Designing a minibinder against dUTP diphosphatase

This site on dUTP diphosphatase poses a mixed chemical problem: aromatic and aliphatic side chains on its strands lie beside loops rich in amides and carboxylates. A binder has to cover the greasy surface without stranding polar groups away from water. All structures and binding effects described here are computed predictions, not measurements.

Target: MTMQIKIKYLDETQTRISKIEQGDWIDLRAAEDVTIKKDEFKLVPLGVAMELPEGYEAHVVPRSSTYKNFGVIQTNSMGVIDESYKGDNDFWFFPAYALRDTEIKKGDRICQFRIMKKMPAVELVEVVHLGNEDRGGLGSTGTK

Starting 64-residue binder: NVRPFIRSVIAFMIMNGFRDFDLIFSTVKENVKKAGFDEPSDEEIAEIIDEAYDKYAEKYGFER

This is the structural model for those sequences.
Amino acid sequence: MTMQIKIKYLDETQTRISKIEQGDWIDLRAAEDVTIKKDEFKLVPLGVAMELPEGYEAHVVPRSSTYKNFGVIQTNSMGVIDESYKGDNDFWFFPAYALRDTEIKKGDRICQFRIMKKMPAVELVEVVHLGNEDRGGLGSTGTK
Amino acid sequence: NVRPFIRSVIAFMIMNGFRDFDLIFSTVKENVKKAGFDEPSDEEIAEIIDEAYDKYAEKYGFER
Repeated sequence: MTMQIKIKYLDETQTRISKIEQGDWIDLRAAEDVTIKKDEFKLVPLGVAMELPEGYEAHVVPRSSTYKNFGVIQTNSMGVIDESYKGDNDFWFFPAYALRDTEIKKGDRICQFRIMKKMPAVELVEVVHLGNEDRGGLGSTGTK
Repeated sequence: NVRPFIRSVIAFMIMNGFRDFDLIFSTVKENVKKAGFDEPSDEEIAEIIDEAYDKYAEKYGFER
């Protein structure tokens, strides 16, 4: 059963993206050239807007090569696109902080995303003891 | 129309933990200019940010 994600591109010049069968992540590309000076923050436009399946959100992270190739880190560590961010103007960005002067070119693969079900309803129940053997101390108190 | 564009940029920033007024303000101005819109007044941009704070503060659990 294949889930569908509706995708809108900023314009006809944007490279279309797809999931490859072998990967859990889909690459995202810079929508335009962006110059970032050392110690500067910028939103790098990704040229896509999406309607995610009901009950899902998207998580956006750097590619393993993002720092090496561009000298940027993702300023918020992990991007979140929630279910409600699904309008025609709700375009995606990569929030980049530059550790050196850099230039990102239109079409460069700078980050990647996957979708996840939203966290279910949970209740935290305080206890004095968990009542289990310690992972790191297996057998320290022994059975019986 | 520039207002829906600005609202979406602000929504993206707040959703992703960027909630400082000065950072949002400067980022909005840069993105409006880059996108080729006529820039609204500083007062109008500030007004839209205040509206977004009112809309999202409870949902994301922050105070201005």

Each step modifies the best design so far. Edited residues belong to the binder, and their contact partners belong to the target.

1. The edits are leucine in place of both Pro4 and Met15 on helix 1, and arginine in place of Tyr60 on helix 3. Pro4 grazes target Asn89, Met15 lies against Val80, Ile81, Asp82 and Tyr85, and Tyr60 hydrogen-bonds to Asp82. The result is a large predicted loss, with no reliable binding pose. Branched leucine may fit poorly where flexible methionine lay, though the other edits could also be responsible.

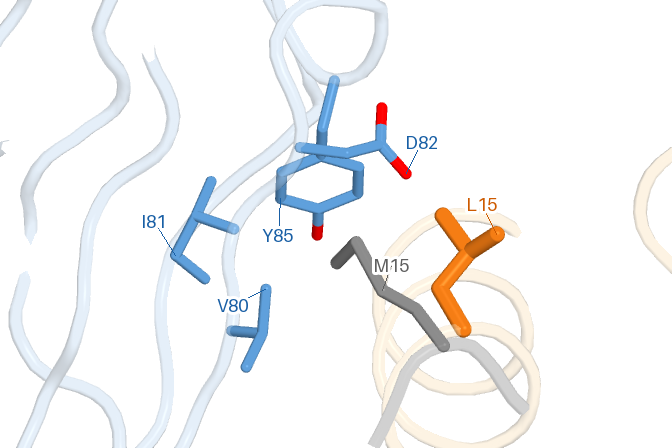
Leucine (orange) in place of Met15 (gray), with target Val80, Ile81, Asp82 and Tyr85 in blue. In every panel, a dashed line is a polar contact in that particular model; the text counts only contacts that most of the models share.

2. Valine goes in place of Phe12, which sits among target Leu43, Ile81, Tyr85 and Phe93, and lysine in place of Glu30, which salt-bridges from helix 2 to Lys42. This comes out far behind in the prediction and cannot be placed confidently. Lost hydrophobic bulk and repulsion from Lys42 are both plausible causes.

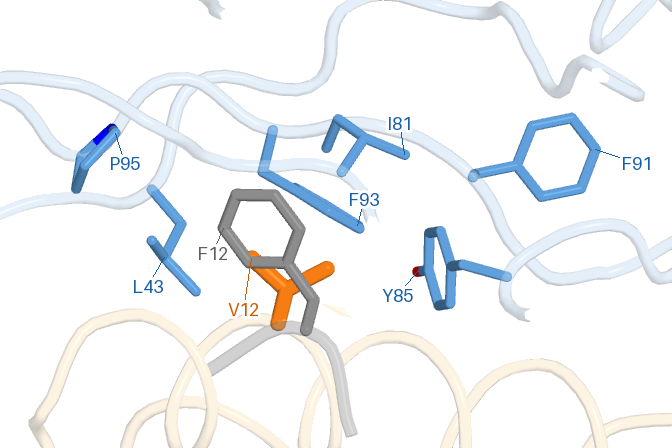
Valine in place of Phe12, near target Leu43, Ile81, Tyr85 and Phe93.

3. This step puts methionine in place of Val9, which touches target Phe93, and lysine in place of Tyr60, the partner of Asp82. The pair is predicted to be very harmful. Met9 adds contact with Leu43, but Lys60 finds no lasting partner, while binder Ala11 and Met15 lose Tyr85 and Val80 respectively. Helix 1 may have shifted.

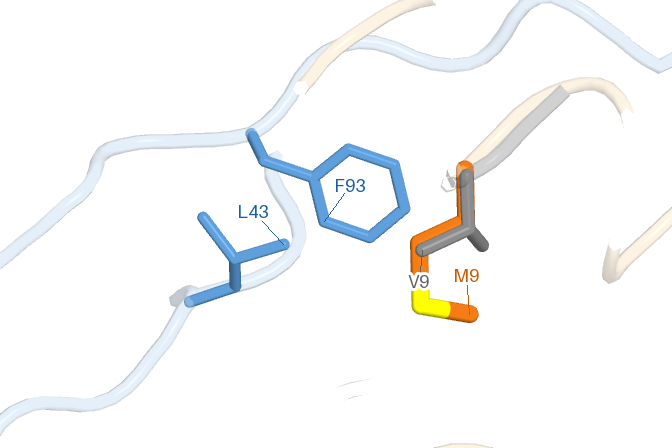
Methionine in place of Val9, beside target Leu43 and Phe93.

4. Tyrosine goes in place of Phe12 in the hydrophobic patch, and valine in place of Asn16, which hydrogen-bonds to target Asn76 and the Val80 backbone. A predicted loss follows. Tyr12 trades Leu43 for Trp92 and bonds to the Phe93 backbone. Val16 touches Gly79 but keeps only the main-chain bond to Asn76, and binder Ala11 and Met15 again lose Tyr85 and Val80. The missing amide may outweigh the new contacts.

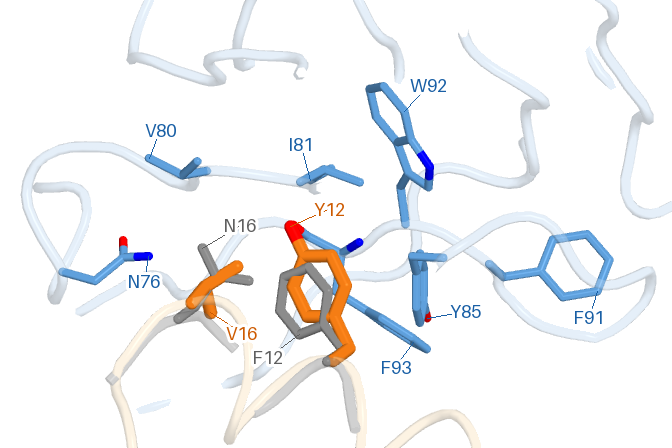
Tyrosine in place of Phe12 and valine in place of Asn16, near target Asn76, Val80, Trp92 and Phe93.

5. Next come serine in place of Phe12 and tyrosine in place of Met15, where both original residues touch target Ile81 and Tyr85. The predicted loss is large and the pose uncertain. Small, polar serine probably cannot cover the surface that phenylalanine did.

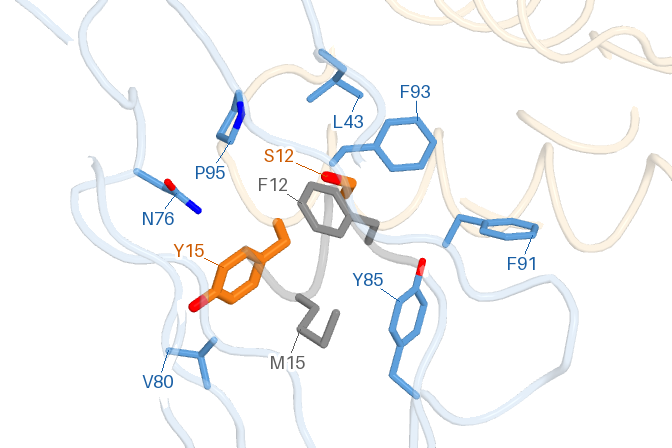
Serine in place of Phe12 and tyrosine in place of Met15, near target Leu43, Val80, Tyr85 and Phe93.

6. Isoleucine goes in place of Ser8, histidine in place of Phe18 and asparagine in place of Lys59. Ser8 hydrogen-bonds with target Tyr85, Asn89 and Asp90; Phe18, in a loop, meets Phe41, Thr75, Asn76 and Pro95; Lys59 pairs with Asp82. The design falls far behind in the prediction, without a dependable pose. Losing the serine hydroxyl and making the loop's ring more polar could both hurt.

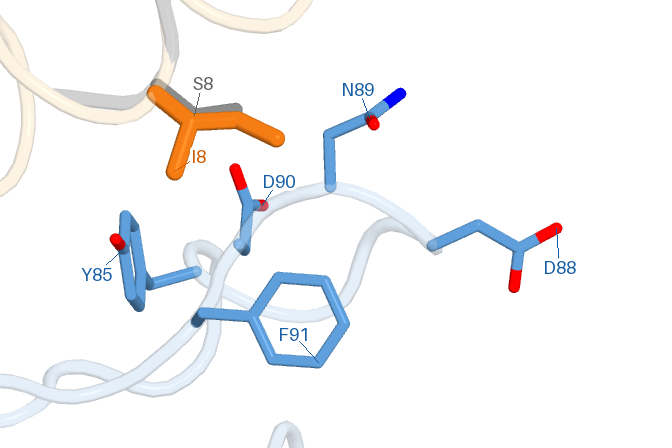
Isoleucine in place of Ser8, overlaid on the earlier pose beside target Tyr85, Asn89 and Asp90.

7. The edits are valine in place of Met15, which spans target Val80 and Tyr85, and methionine in place of Leu23, which rests on Phe41. They are predicted to be strongly harmful, and no convincing pose emerges. Valine may be too short here, and it is less suited to a helix.

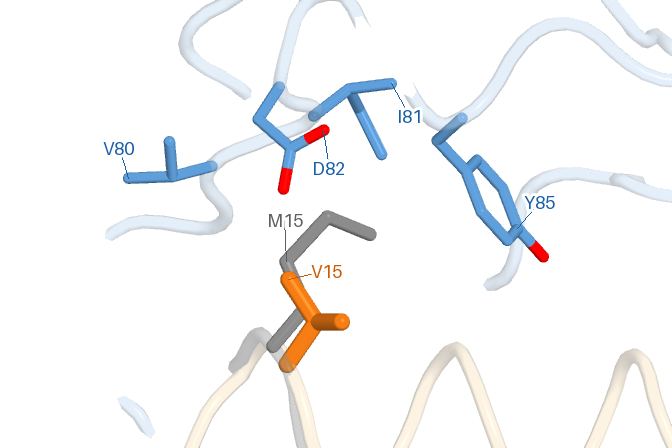
Valine in place of Met15, near target Val80, Ile81, Asp82 and Tyr85.

8. Lysine goes in place of Ser8, beside target Asn89 and Asp90, and tyrosine in place of Met15, beside Val80 and Tyr85. This brings a large predicted loss and leaves the binding geometry unresolved. Despite the nearby carboxylate, lysine may not fit where serine did, and the tyrosine could add crowding.

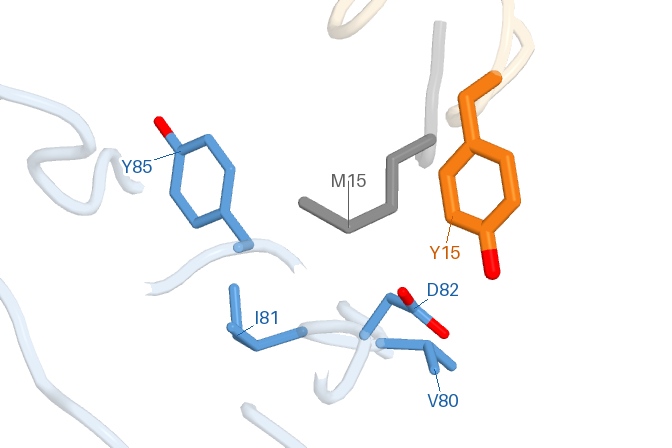
Tyrosine in place of Met15, near target Val80, Ile81, Asp82 and Tyr85.

9. This step tries glutamate in place of Ala11, which touches target Tyr85, and lysine in place of Asn16, the partner of Asn76 and Val80. It comes out far behind in the prediction, with no trustworthy placement. Burying charges may be costly, and lysine's side chain, unlike an amide, cannot accept a hydrogen bond.

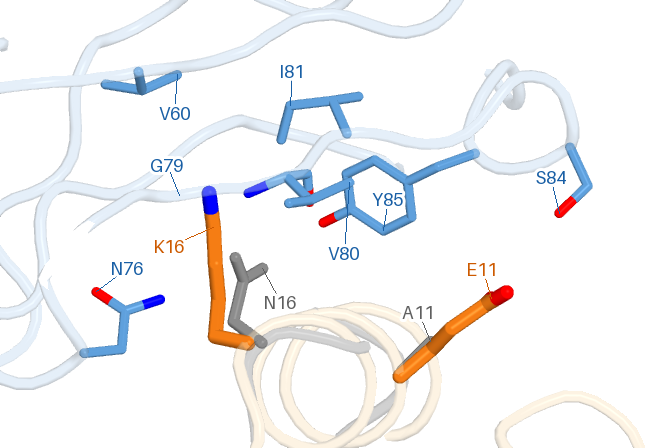
Lysine in place of Asn16 and glutamate in place of Ala11, overlaid on the earlier pose near target Asn76, Val80 and Tyr85.

10. Tyrosine goes in place of Phe12, which touches target Ile81 and Phe93, and aspartate in place of Leu23, which covers Phe41. The predicted loss is severe, and the pose is unreliable. Since Tyr12 still docked in step 4, a carboxylate against Phe41 is the likelier problem, though it is not tested alone.

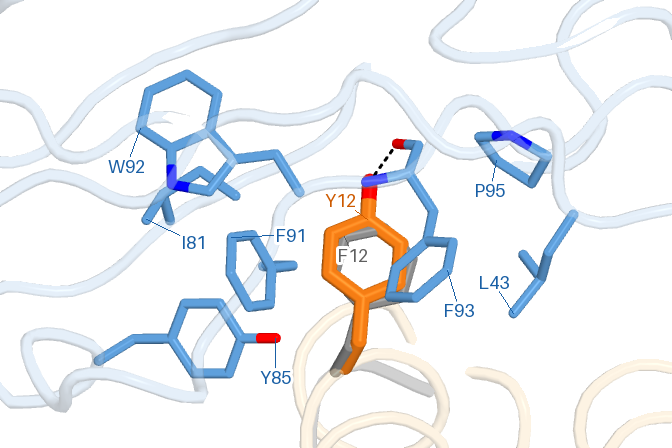
Tyrosine in place of Phe12, near target Ile81, Tyr85, Trp92 and Phe93.

11. The edits are tryptophan in place of Met15, against target Asp82 and Tyr85, and leucine in place of Phe18, against Phe41 and Pro95. Together they are predicted to be very harmful, giving no well-defined complex. Tryptophan may be too bulky, while leucine gives up an aromatic face.

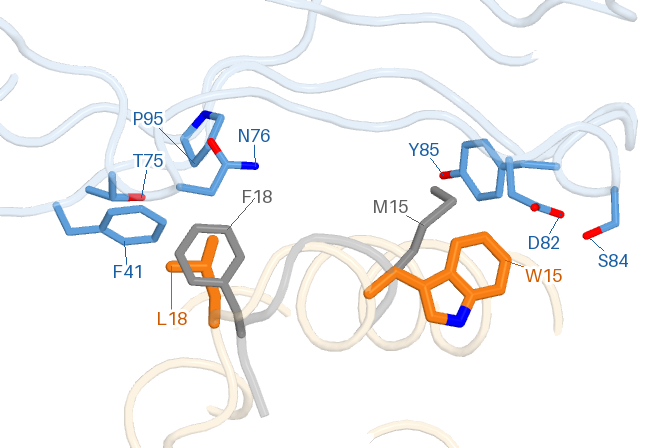
Leucine in place of Phe18 and tryptophan in place of Met15, near target Phe41, Asp82, Tyr85 and Pro95.

12. On helix 2, glutamine goes in place of Asn31, which only brushes target Leu43 and Phe93, and arginine in place of Lys34, which salt-bridges to Glu32. The design comes out ahead in the prediction. Gln31 bonds to the Leu43 backbone and rests on Phe93. Arg34 keeps the bridge, touches target Val34 and bonds to the Asp33 backbone, despite lying near positive Lys42. Extra reach probably helps, and both edits carry forward.

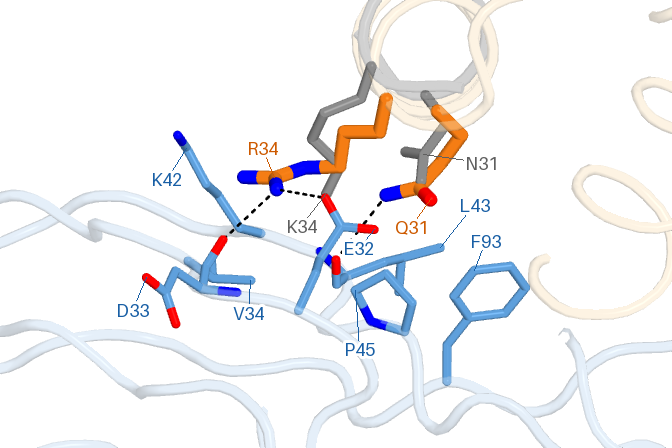
Arginine in place of Lys34 and glutamine in place of Asn31, near target Glu32, Asp33, Leu43 and Phe93.

13. Glutamine goes in place of Asn16, bonded to target Asn76 and Val80, and arginine in place of Ala35, which has no persistent contact. The outcome is a predicted gain. Gln16 preserves the hydrogen bonds and adds Gly79, while Arg35 reaches Leu10. Binder Phe12 gains Trp92, although Ala11 loses Tyr85 and Met15 loses Val80. A wider footprint may explain the gain, and both edits stay.

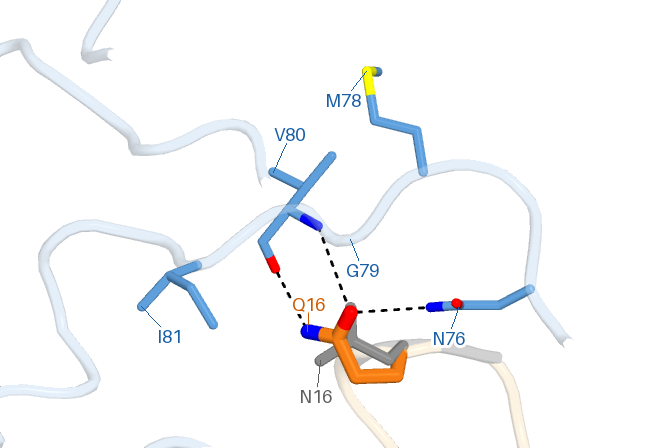
Glutamine in place of Asn16, near target Asn76, Gly79 and Val80.

14. Asparagine returns in place of Gln16, which contacts target Asn76, Gly79 and Val80, with tyrosine in place of Arg19, a loop residue lacking a steady partner. The prediction is essentially unchanged. Asn16 keeps the hydrogen bonds, Tyr19 stays unengaged, and binder Met15 regains Val80 as Phe12 loses Trp92. Either amide seems adequate, hinting that Arg35 mattered in step 13. Neither edit is kept.

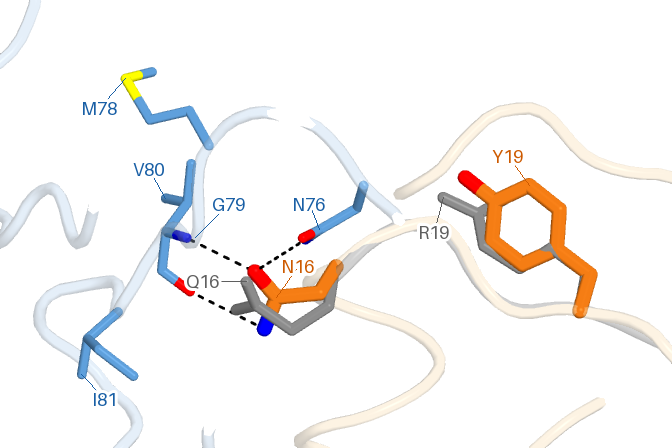
Asparagine in place of Gln16 and tyrosine in place of Arg19, with target Asn76, Gly79 and Val80.

15. Histidine goes in place of Ala11, now only grazing target Tyr85; serine in place of Thr27, against Leu43; and aspartate in place of Glu30, paired with Lys42. The set is predicted to be helpful. His11 lies against Tyr85, Ser27 retains Leu43 and Asp30 keeps the salt bridge. Binder Met15, Gln31 and Tyr60 gain packing against Val80, Leu43 and Asp82 respectively, while Phe12 loses Leu43 and Lys59 its bridge. The added ring and shorter side chains may improve the seating, and all three are kept.

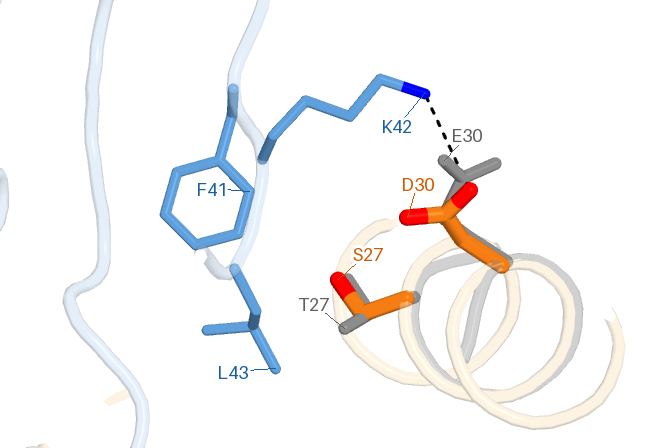
Serine in place of Thr27 and aspartate in place of Glu30, near target Phe41, Lys42 and Leu43.

16. Histidine goes in place of Pro4, which skims target Asn89; methionine in place of His11, against Tyr85; and tyrosine in place of Met15, against Val80, Ile81, Asp82 and Tyr85. A large predicted loss results. His4 remains marginal, Met11 has no stable contact and Tyr15 keeps only Val80. Binder Ser8 and Tyr60 lose their bonds to Tyr85 and Asp82, and Phe12 loses Trp92, suggesting a disturbed fit around Tyr85.

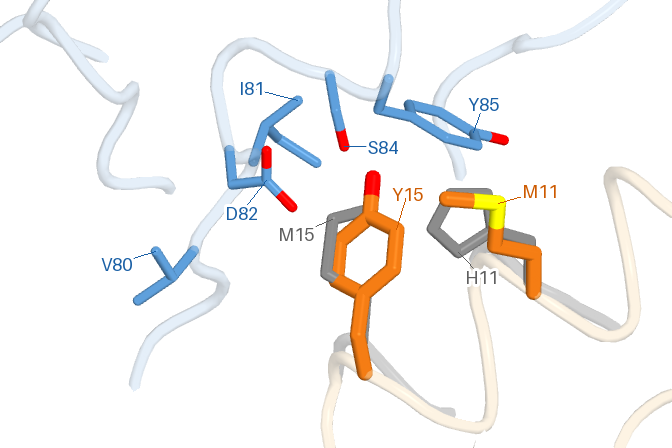
Tyrosine in place of Met15 and methionine in place of His11, near target Val80, Asp82 and Tyr85.

The best design overall combines steps 12, 13 and 15, and comes out far ahead of the start in the prediction, with a confidently modelled interface.

Final binder: NVRPFIRSVIHFMIMQGFRDFDLIFSSVKDQVKRRGFDEPSDEEIAEIIDEAYDKYAEKYGFER

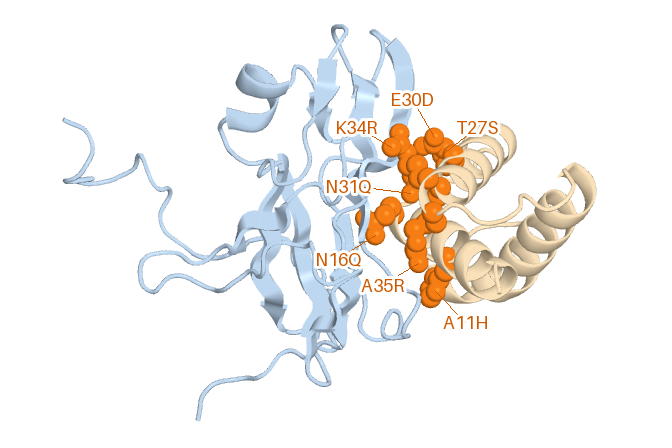
The final complex, with the target pale blue, the binder pale orange and changed side chains as orange spheres.

The predictions favor a hydrophobic center, with binder Phe12 against target Ile81, Tyr85, Trp92 and Phe93, flexible Met15 alongside, and Phe18 and Leu23 over Phe41. Around it they favor small, polar Ser8, an amide at binder position 16 and Tyr60 facing target Asp82. Predicted gains accompany longer polar side chains at binder positions 31, 34 and 35, and histidine at 11 together with shorter residues at 27 and 30, the latter still acidic.

They disfavor shrinking Phe12, putting branched or aromatic residues at 15, adding charge at 8, 11, 16 or 23, and reversing the charge facing target Lys42. Because every step combines edits, each single-position preference remains an inference.